Side-chain substitutions in a minibinder against a DUF3223 protein

The DUF3223 domain-containing protein from Stenotrophomonas posed a problem of mixed chemistry. Its binding site was built largely from strands, where backbone groups available for hydrogen bonding lay among hydrophobic side chains, arginines, a lysine and a partly acidic loop. A binder had to fit both the shape of this surface and its uneven charge. All structures and binding outcomes described here came from computation, and none was measured.

Target sequence: MIVIRFERIREDEDLGWLVDEYFDYIHDVADRMPPELRDFAVRSEHYQLQGKYSLHDSRMRSFAIRKEPTEGEGVSNATSVDVIFLDQLFEHEFSLHYGGVSSFVVTEGDLPTRRATDVLMHEISVLSKCNFRHVVRFDGGGGYAVEFSSFNRKLDLTVGN

Starting binder, 63 residues: SMTAKELLEKLIEFFRTGKGTVELLDADVDELIVRYDYDPNTVGIPIKSKDLPEPVEVIVPRR

Co-folded model of the target and the binder:
């Protein structure tokens, strides 16, 4: 069973989220990421306490799993996952698209009063040349982990979605 | 692999109890969406599969 936990980001009772080890790692492995993932992973704006580009304190609105047709009659089907977050002010949607997905695992929190899909923090890892992991932890102990080979992100206004 | 019906039953139990971990790539579905923008006590699960005559959406109680 896959455990949804961080390998490098730490939570300290007094100091909050300790991210220095993580960003040292990210800078060390950035050249092994596709450009879209690298640009996302290295930018502090996606981790900071406020801002429309940050996953911190955003809320997951939905996730979608789709089987993507290949152009030929390939033996394997490509799988994609799209996750949509609402920012802290509910003014924008931040969408993450994971392509070539080999694993997607979701856990609910174990606290009965928690209904939140509010994001606490998230972490990216390089697993191999063409395989990456994104772990997202929610308030209340839930989260998801996804393993994928391609990545895109998009920011939109929340009107009409 | 799991049928669309079996996956849906597993997700209903997962959301009803708030326990466990769900591995979502084991099912033979074309599209599965989980929506959290309903009230805090429910999720919506629209699903499409070749095994279903029409796409369905299930509203599931959440612990």
């Amino acid at each position: 069973m896959i455990v949804i936990r961080f390998e490098r980001i730490r939570e300290d009772e007094d100091l909050g989220w300790l991210v220095d080890e993580y960003f040292d790692y990210i800078h060390d492995v950035a050249d092994r990421m596709p450009p879209e993932l690298r640009d996302f992973a290295v930018r502090s704006e996606h981790y900071q306490l406020q801002g429309k580009y940050s996953l911190h304190d955003s809320r997951m609105r939905s996730f979608a799993i789709r089987k993507e047709p290949t152009e030929g009659e390939g033996v394997s089907n490509a799988t994609s996952v799209d996750v949509i977050f609402l920012d802290q002010l509910f003014e924008h949607e931040f969408s993450l698209h994971y392509g070539g997905v080999s694993s997607f695992v979701v856990t609910e929190g174990d606290l009965p009063t928690r209904r939140a899909t509010d994001v606490l923090m998230h972490e990216i890892s390089v697993l191999s040349k063409c395989n990456f992991r994104h772990v997202v932890r929610f308030d209340g102990g839930g989260g998801y982990a996804v393993e994928f080979s391609s990545f895109n992100r998009k920011l939109d206004l929340t009107v009409g979605n | 692999s799991m049928t669309a019906k079996e996956l849906l039953e597993k997700l209903i139990e997962f959301f009803r109890t708030g326990k466990g971990t769900v591995e979502l790539l084991d099912a033979d579905v074309d599209e599965l969406i989980v929506r959290y923008d309903y009230d805090p006590n429910t999720v919506g699960i629209p699903i499409k599969s070749k095994d279903l005559p029409e796409p369905v959406e299930v509203i599931v109680p959440r612990r």

In the starting model, the binder's first strand paired with the target strand running from Arg61 to Lys67. A binder loop followed the target from Val101 to Thr107, and the binder's first helix reached target Glu108. Each step made one substitution in the reference, meaning the best design up to that point.

L32H appeared strongly detrimental to predicted binding. Leu32, in the binder's first strand, had formed a backbone hydrogen bond with target Ile65, and the histidine variant could not be placed on the target with confidence. Histidine has the same backbone groups, so the likely difficulty was a polar ring in a place suited to a hydrophobic side chain. The starting design remained the reference.

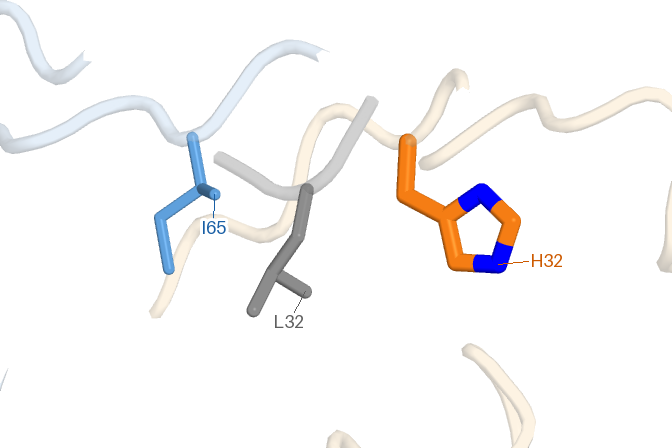
L32H beside target Ile65, with the variant laid onto the earlier pose; in the close-ups, old side chains are gray, new ones orange and target residues blue. Only one of the repeated predictions is pictured each time, with dashes for its possible hydrogen bonds; a bond that most other predictions lack is treated as absent in the text.

Predicted binding after D30K was weaker. Binder Asp30, in the same strand, had paired through its backbone with target Lys67, whereas the variant had no dependable bound model. Turning a negative charge into a positive one so near a target lysine may have introduced repulsion. Asp30 was kept.

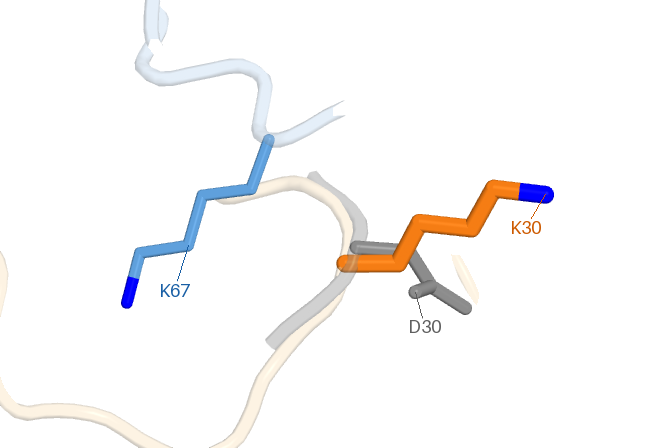
D30K near target Lys67.

The next step was Y36M, which lowered the modelled affinity relative to the reference. Tyr36, farther along the binder strand, had rested against target Met60, Arg61, Phe63 and Thr117 and made a backbone hydrogen bond with Arg61. With methionine, the binder's placement became uncertain. A flexible, narrow chain was probably a poor replacement for the broad tyrosine ring, and the substitution was dropped.

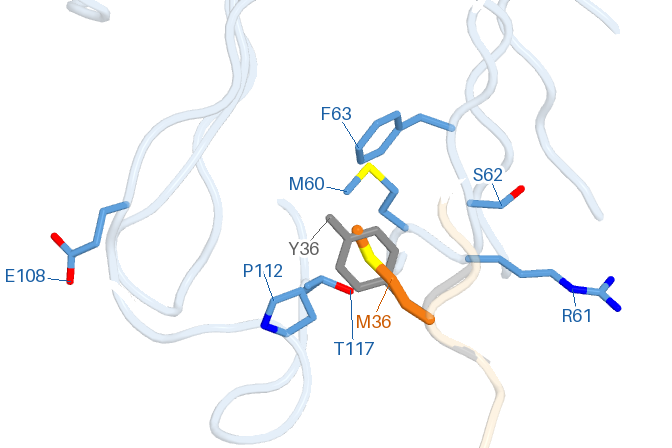
Y36M among target residues including Met60, Arg61, Phe63 and Thr117.

When A27D was made, computed binding went down. Ala27, in a binder loop, had only grazed target Lys67. An aspartate might seem a natural partner for that lysine, but no reliable complex emerged to show such a pairing. The contacts left the loss unexplained, and alanine stayed.

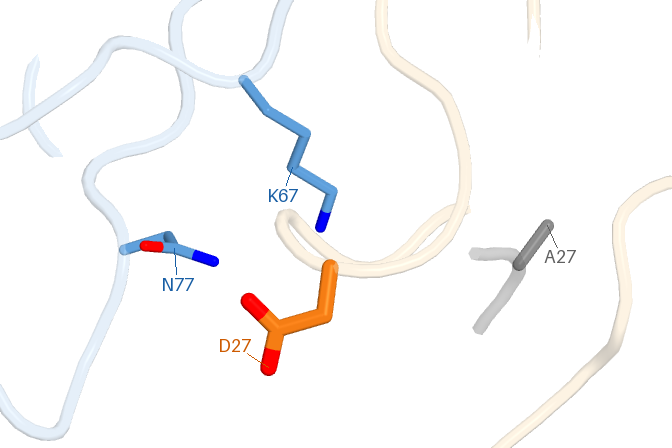
A27D near target Lys67 and Asn77, with the variant laid onto the earlier pose.

R35F appeared highly beneficial to predicted binding. Arg35 had held a positive charge on the binder strand close to target Arg61. Phenylalanine removed that like-charge pairing and lay against target Ser62. Elsewhere, binder Glu23 gained contact with target Ser103 and hydrogen bonds to it and to the Phe104 backbone. Relief of repulsion was a plausible cause, perhaps helped by the new packing. This variant became the reference.

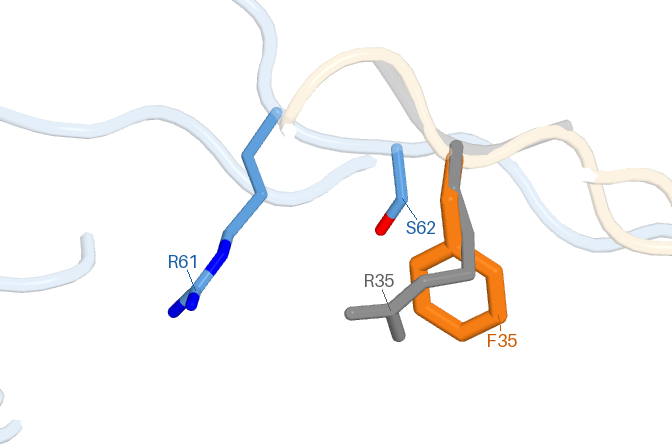
R35F beside target Arg61 and Ser62.

Modelled binding after F15N was much weaker. Phe15, on the binder's first helix, had leaned on target Glu108, and the asparagine variant found no convincing bound arrangement. The small polar amide presumably could not replace the ring's nonpolar surface, which may also have supported the binder's own fold. Phe15 was retained.

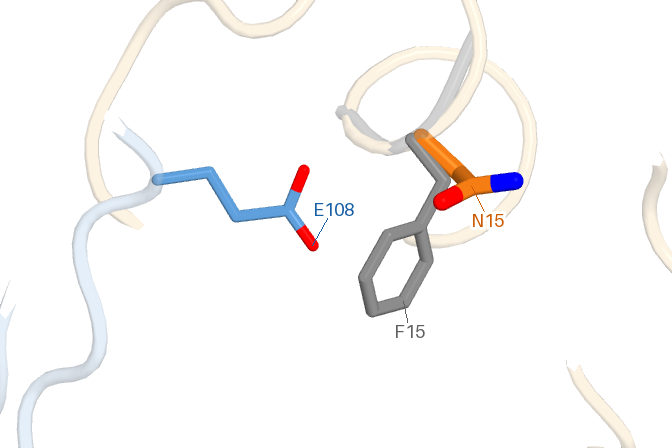
F15N near target Glu108.

With E23P, the predicted affinity was raised above that of the reference. Glu23, in the binder loop, had touched target Ser103 and Val105 and hydrogen-bonded to Ser103 and the Phe104 backbone. Proline made no lasting target contact. Binder Phe14 also lost its packing with target Val106, while binder Thr21 and Val22 lost hydrogen bonds to Thr107 and Val106, respectively. These losses did not explain the gain, although proline may have stiffened the loop in a useful shape. E23P joined R35F in the reference.

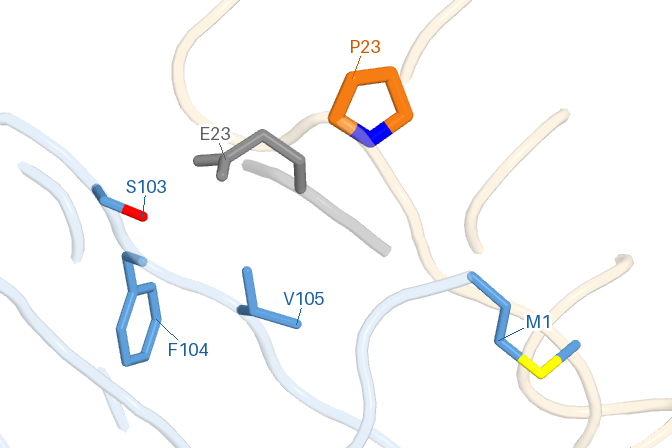
E23P near target Met1, Ser103, Phe104 and Val105.

Making G18H sent computed binding sharply down. Gly18, in the loop after the binder's first helix, had just brushed target Glu108 and Gly109. Histidine hydrogen-bonded to Glu108 and met target Pro112, but binder Arg63 lost a hydrogen bond to the Gly109 backbone. The new contacts evidently did not compensate, possibly because the loop needed glycine's small size or backbone freedom. Glycine was kept.

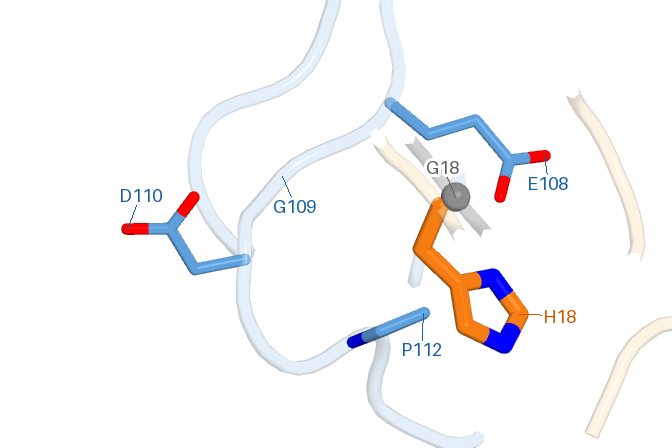
G18H beside target Glu108, Gly109, Asp110 and Pro112.

Y36L appeared very detrimental to modelled binding. Leucine preserved the backbone hydrogen bond with target Arg61 and the packing against Met60 and Arg61, but no longer reached Phe63 or Thr117. Binder Leu25 gained contact with target Val101. Together with the methionine result, this suggested that hydrophobicity alone could not replace the reach and shape of Tyr36, which stayed.

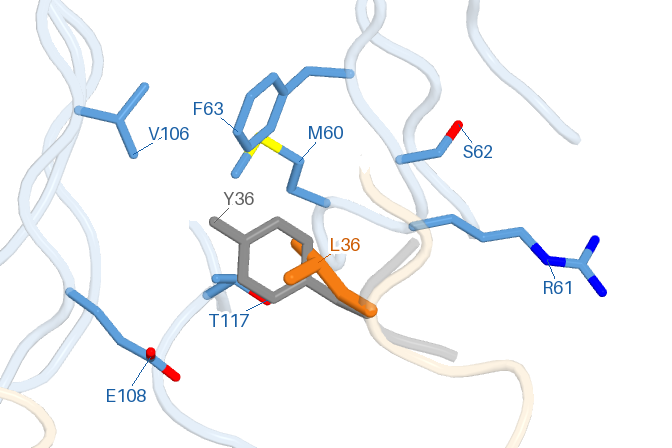
Y36L among target residues including Met60, Arg61, Phe63 and Thr117.

Predicted binding after V29I was about the same. Val29, in the binder loop just before the first strand, had skimmed target Lys67, and isoleucine made similarly faint contact with Ile65 and Lys67. The extra carbon apparently buried too little surface to matter, so the reference was unchanged.

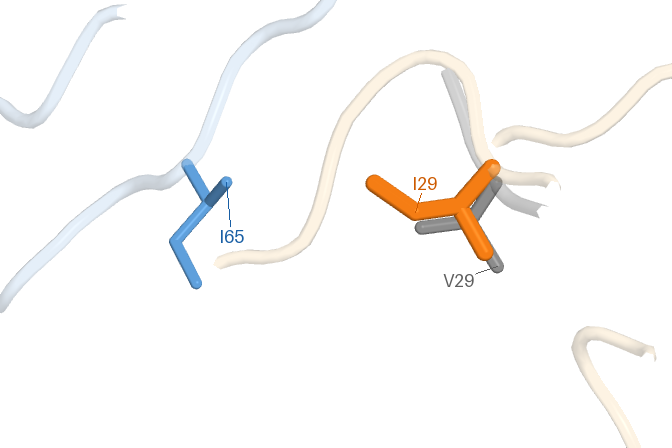
V29I near target Ile65.

Then came D30E, which neither raised nor lowered the expected affinity appreciably. Glutamate maintained the backbone hydrogen bond with target Lys67 as well as the negative charge. Set beside D30K, this suggested that charge mattered more here than a small difference in length. The reference kept Asp30.

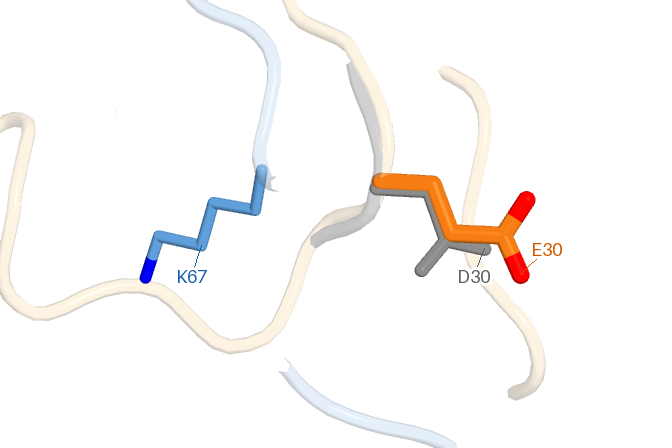
D30E near target Lys67.

When L25S was introduced, modelled binding fell steeply. Leu25, in the binder loop, had covered target Ser102, Ser103 and Phe104. Serine packed only against Ser103, though it formed a hydrogen bond to the Phe104 backbone. That bond was probably poor payment for the lost nonpolar contact, since water can also satisfy such polar groups. Leucine remained.

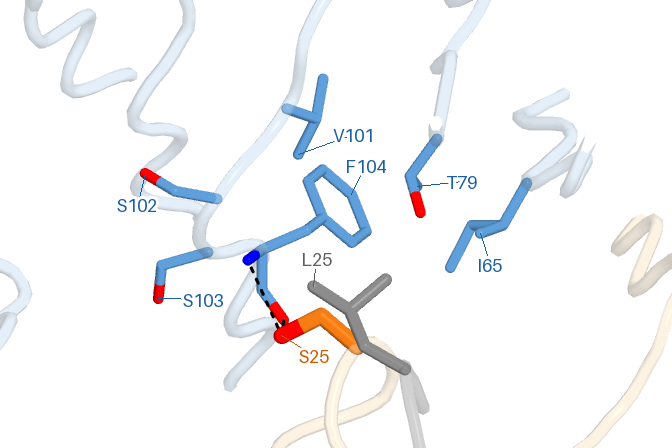
L25S among target Ile65, Thr79, Val101, Ser102, Ser103 and Phe104.

P46Y appeared beneficial to computed binding. Position 46 lay in the binder's second strand, where neither residue touched the target consistently. Binder Phe35 lost its packing on target Ser62, and binder Asp37 its packing on Arg61, so the contacts offered no explanation. Tyrosine generally suits strands better than proline, which lacks a backbone amide hydrogen, and may have steadied the binder's fold. P46Y was carried forward with R35F and E23P.

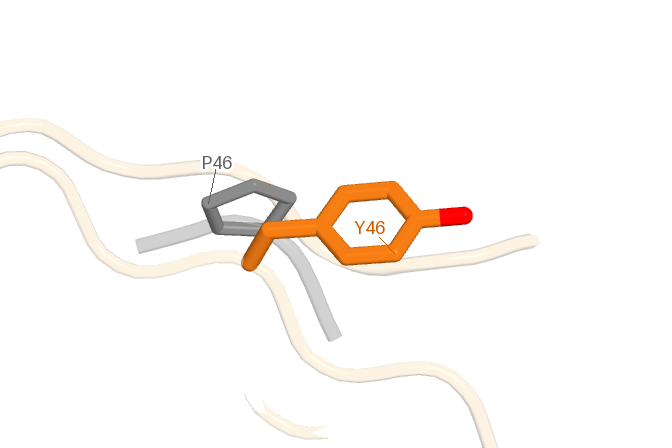
P46Y, with no target residue close enough to be drawn.

Predicted binding after Y38N was essentially unchanged. Tyr38, in the loop following the binder's first strand, had lain against target Arg59 and Phe90. Asparagine had no persistent target contact, while binder Asp37 gained a salt bridge with target Arg61. Either the ring contributed little or the salt bridge offset its loss. The substitution was not adopted.

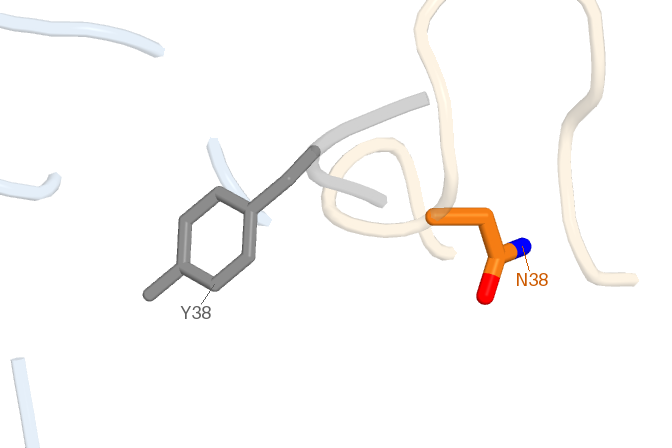
Y38N, with the old binder laid onto the new pose and no target residue near enough to be drawn.

In the case of Y36F, the modelled affinity was lowered. Phenylalanine retained tyrosine's contacts with target Met60, Arg61, Phe63 and Thr117, including the backbone hydrogen bond. Elsewhere, binder Phe14, Gly20 and Thr21 gained interactions with target Val106, Glu108 and Thr107, respectively, while binder Phe15 lost its contact with Glu108. As with methionine and leucine, the tyrosine hydroxyl was missing. It may have mattered, although no specific contact showed why. Tyr36 was again retained.

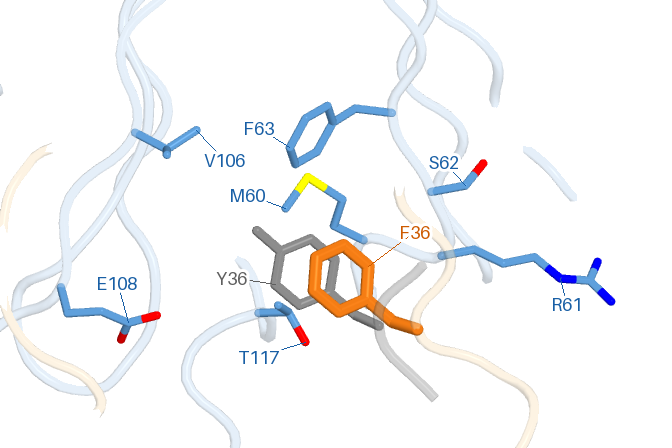
Y36F among target residues including Met60, Arg61, Phe63 and Thr117.

Making L24K brought predicted binding down. Leu24, in the binder loop, had nestled against target Phe63, Ile65 and Phe104, and lysine kept no stable hold on the target. Binder Thr21 gained contact with target Ile2, and binder Val22 regained its backbone hydrogen bond with Val106. These apparently could not make up for offering a charged side chain to a hydrophobic patch, and Leu24 stayed.

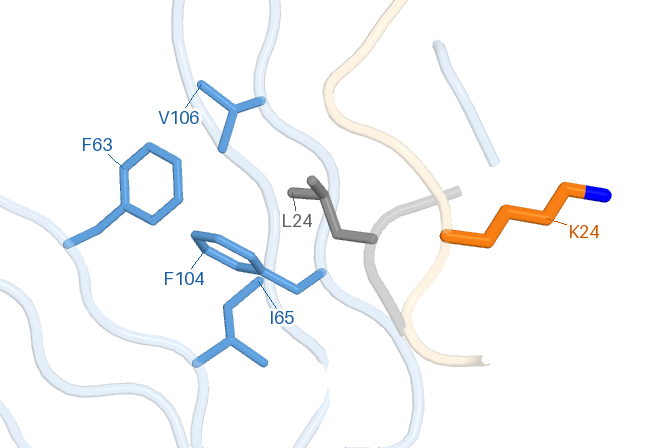
L24K near target Phe63, Ile65, Phe104 and Val106.

The best design overall carried E23P, R35F and P46Y. It was predicted to bind far better than the starting design, with a confidently modelled interface.

Final binder: SMTAKELLEKLIEFFRTGKGTVPLLDADVDELIVFYDYDPNTVGIYIKSKDLPEPVEVIVPRR

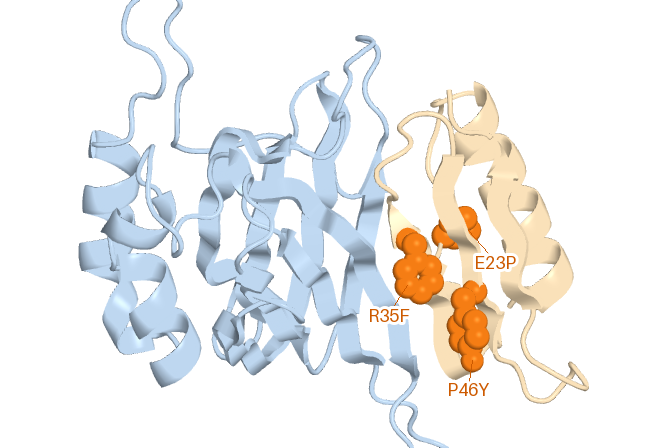
The final complex, with the target pale blue, the binder pale orange and the side chains that differ from the start as orange spheres.

The predictions favored a binder strand paired with the target backbone through binder Asp30, Leu32, Val34 and Tyr36. Along it, they preferred an acidic residue at 30, leucine over histidine at 32, phenylalanine over arginine at 35, and tyrosine over every alternative tried at 36. Binder Leu24 and Leu25 supplied hydrophobic cover for the target patch formed by Phe63, Ile65 and Phe104, and binder Phe15 supplied a ring beside target Glu108. Salt bridges from binder Lys19, Glu31 and Arg62 to target Asp110, Arg66 and Glu108, respectively, were present in the final model but went untested.

The models also favored glycine at binder position 18, alanine over aspartate at 27, and Pro23 and Tyr46, which probably acted through the binder's own shape. Positions 29 and 38 tolerated the substitutions tried. What the predictions argued against was positive charge near target Arg61 or Lys67, polar replacements for the binder's key hydrophobic side chains, and reliance on a new hydrogen bond to repay lost packing.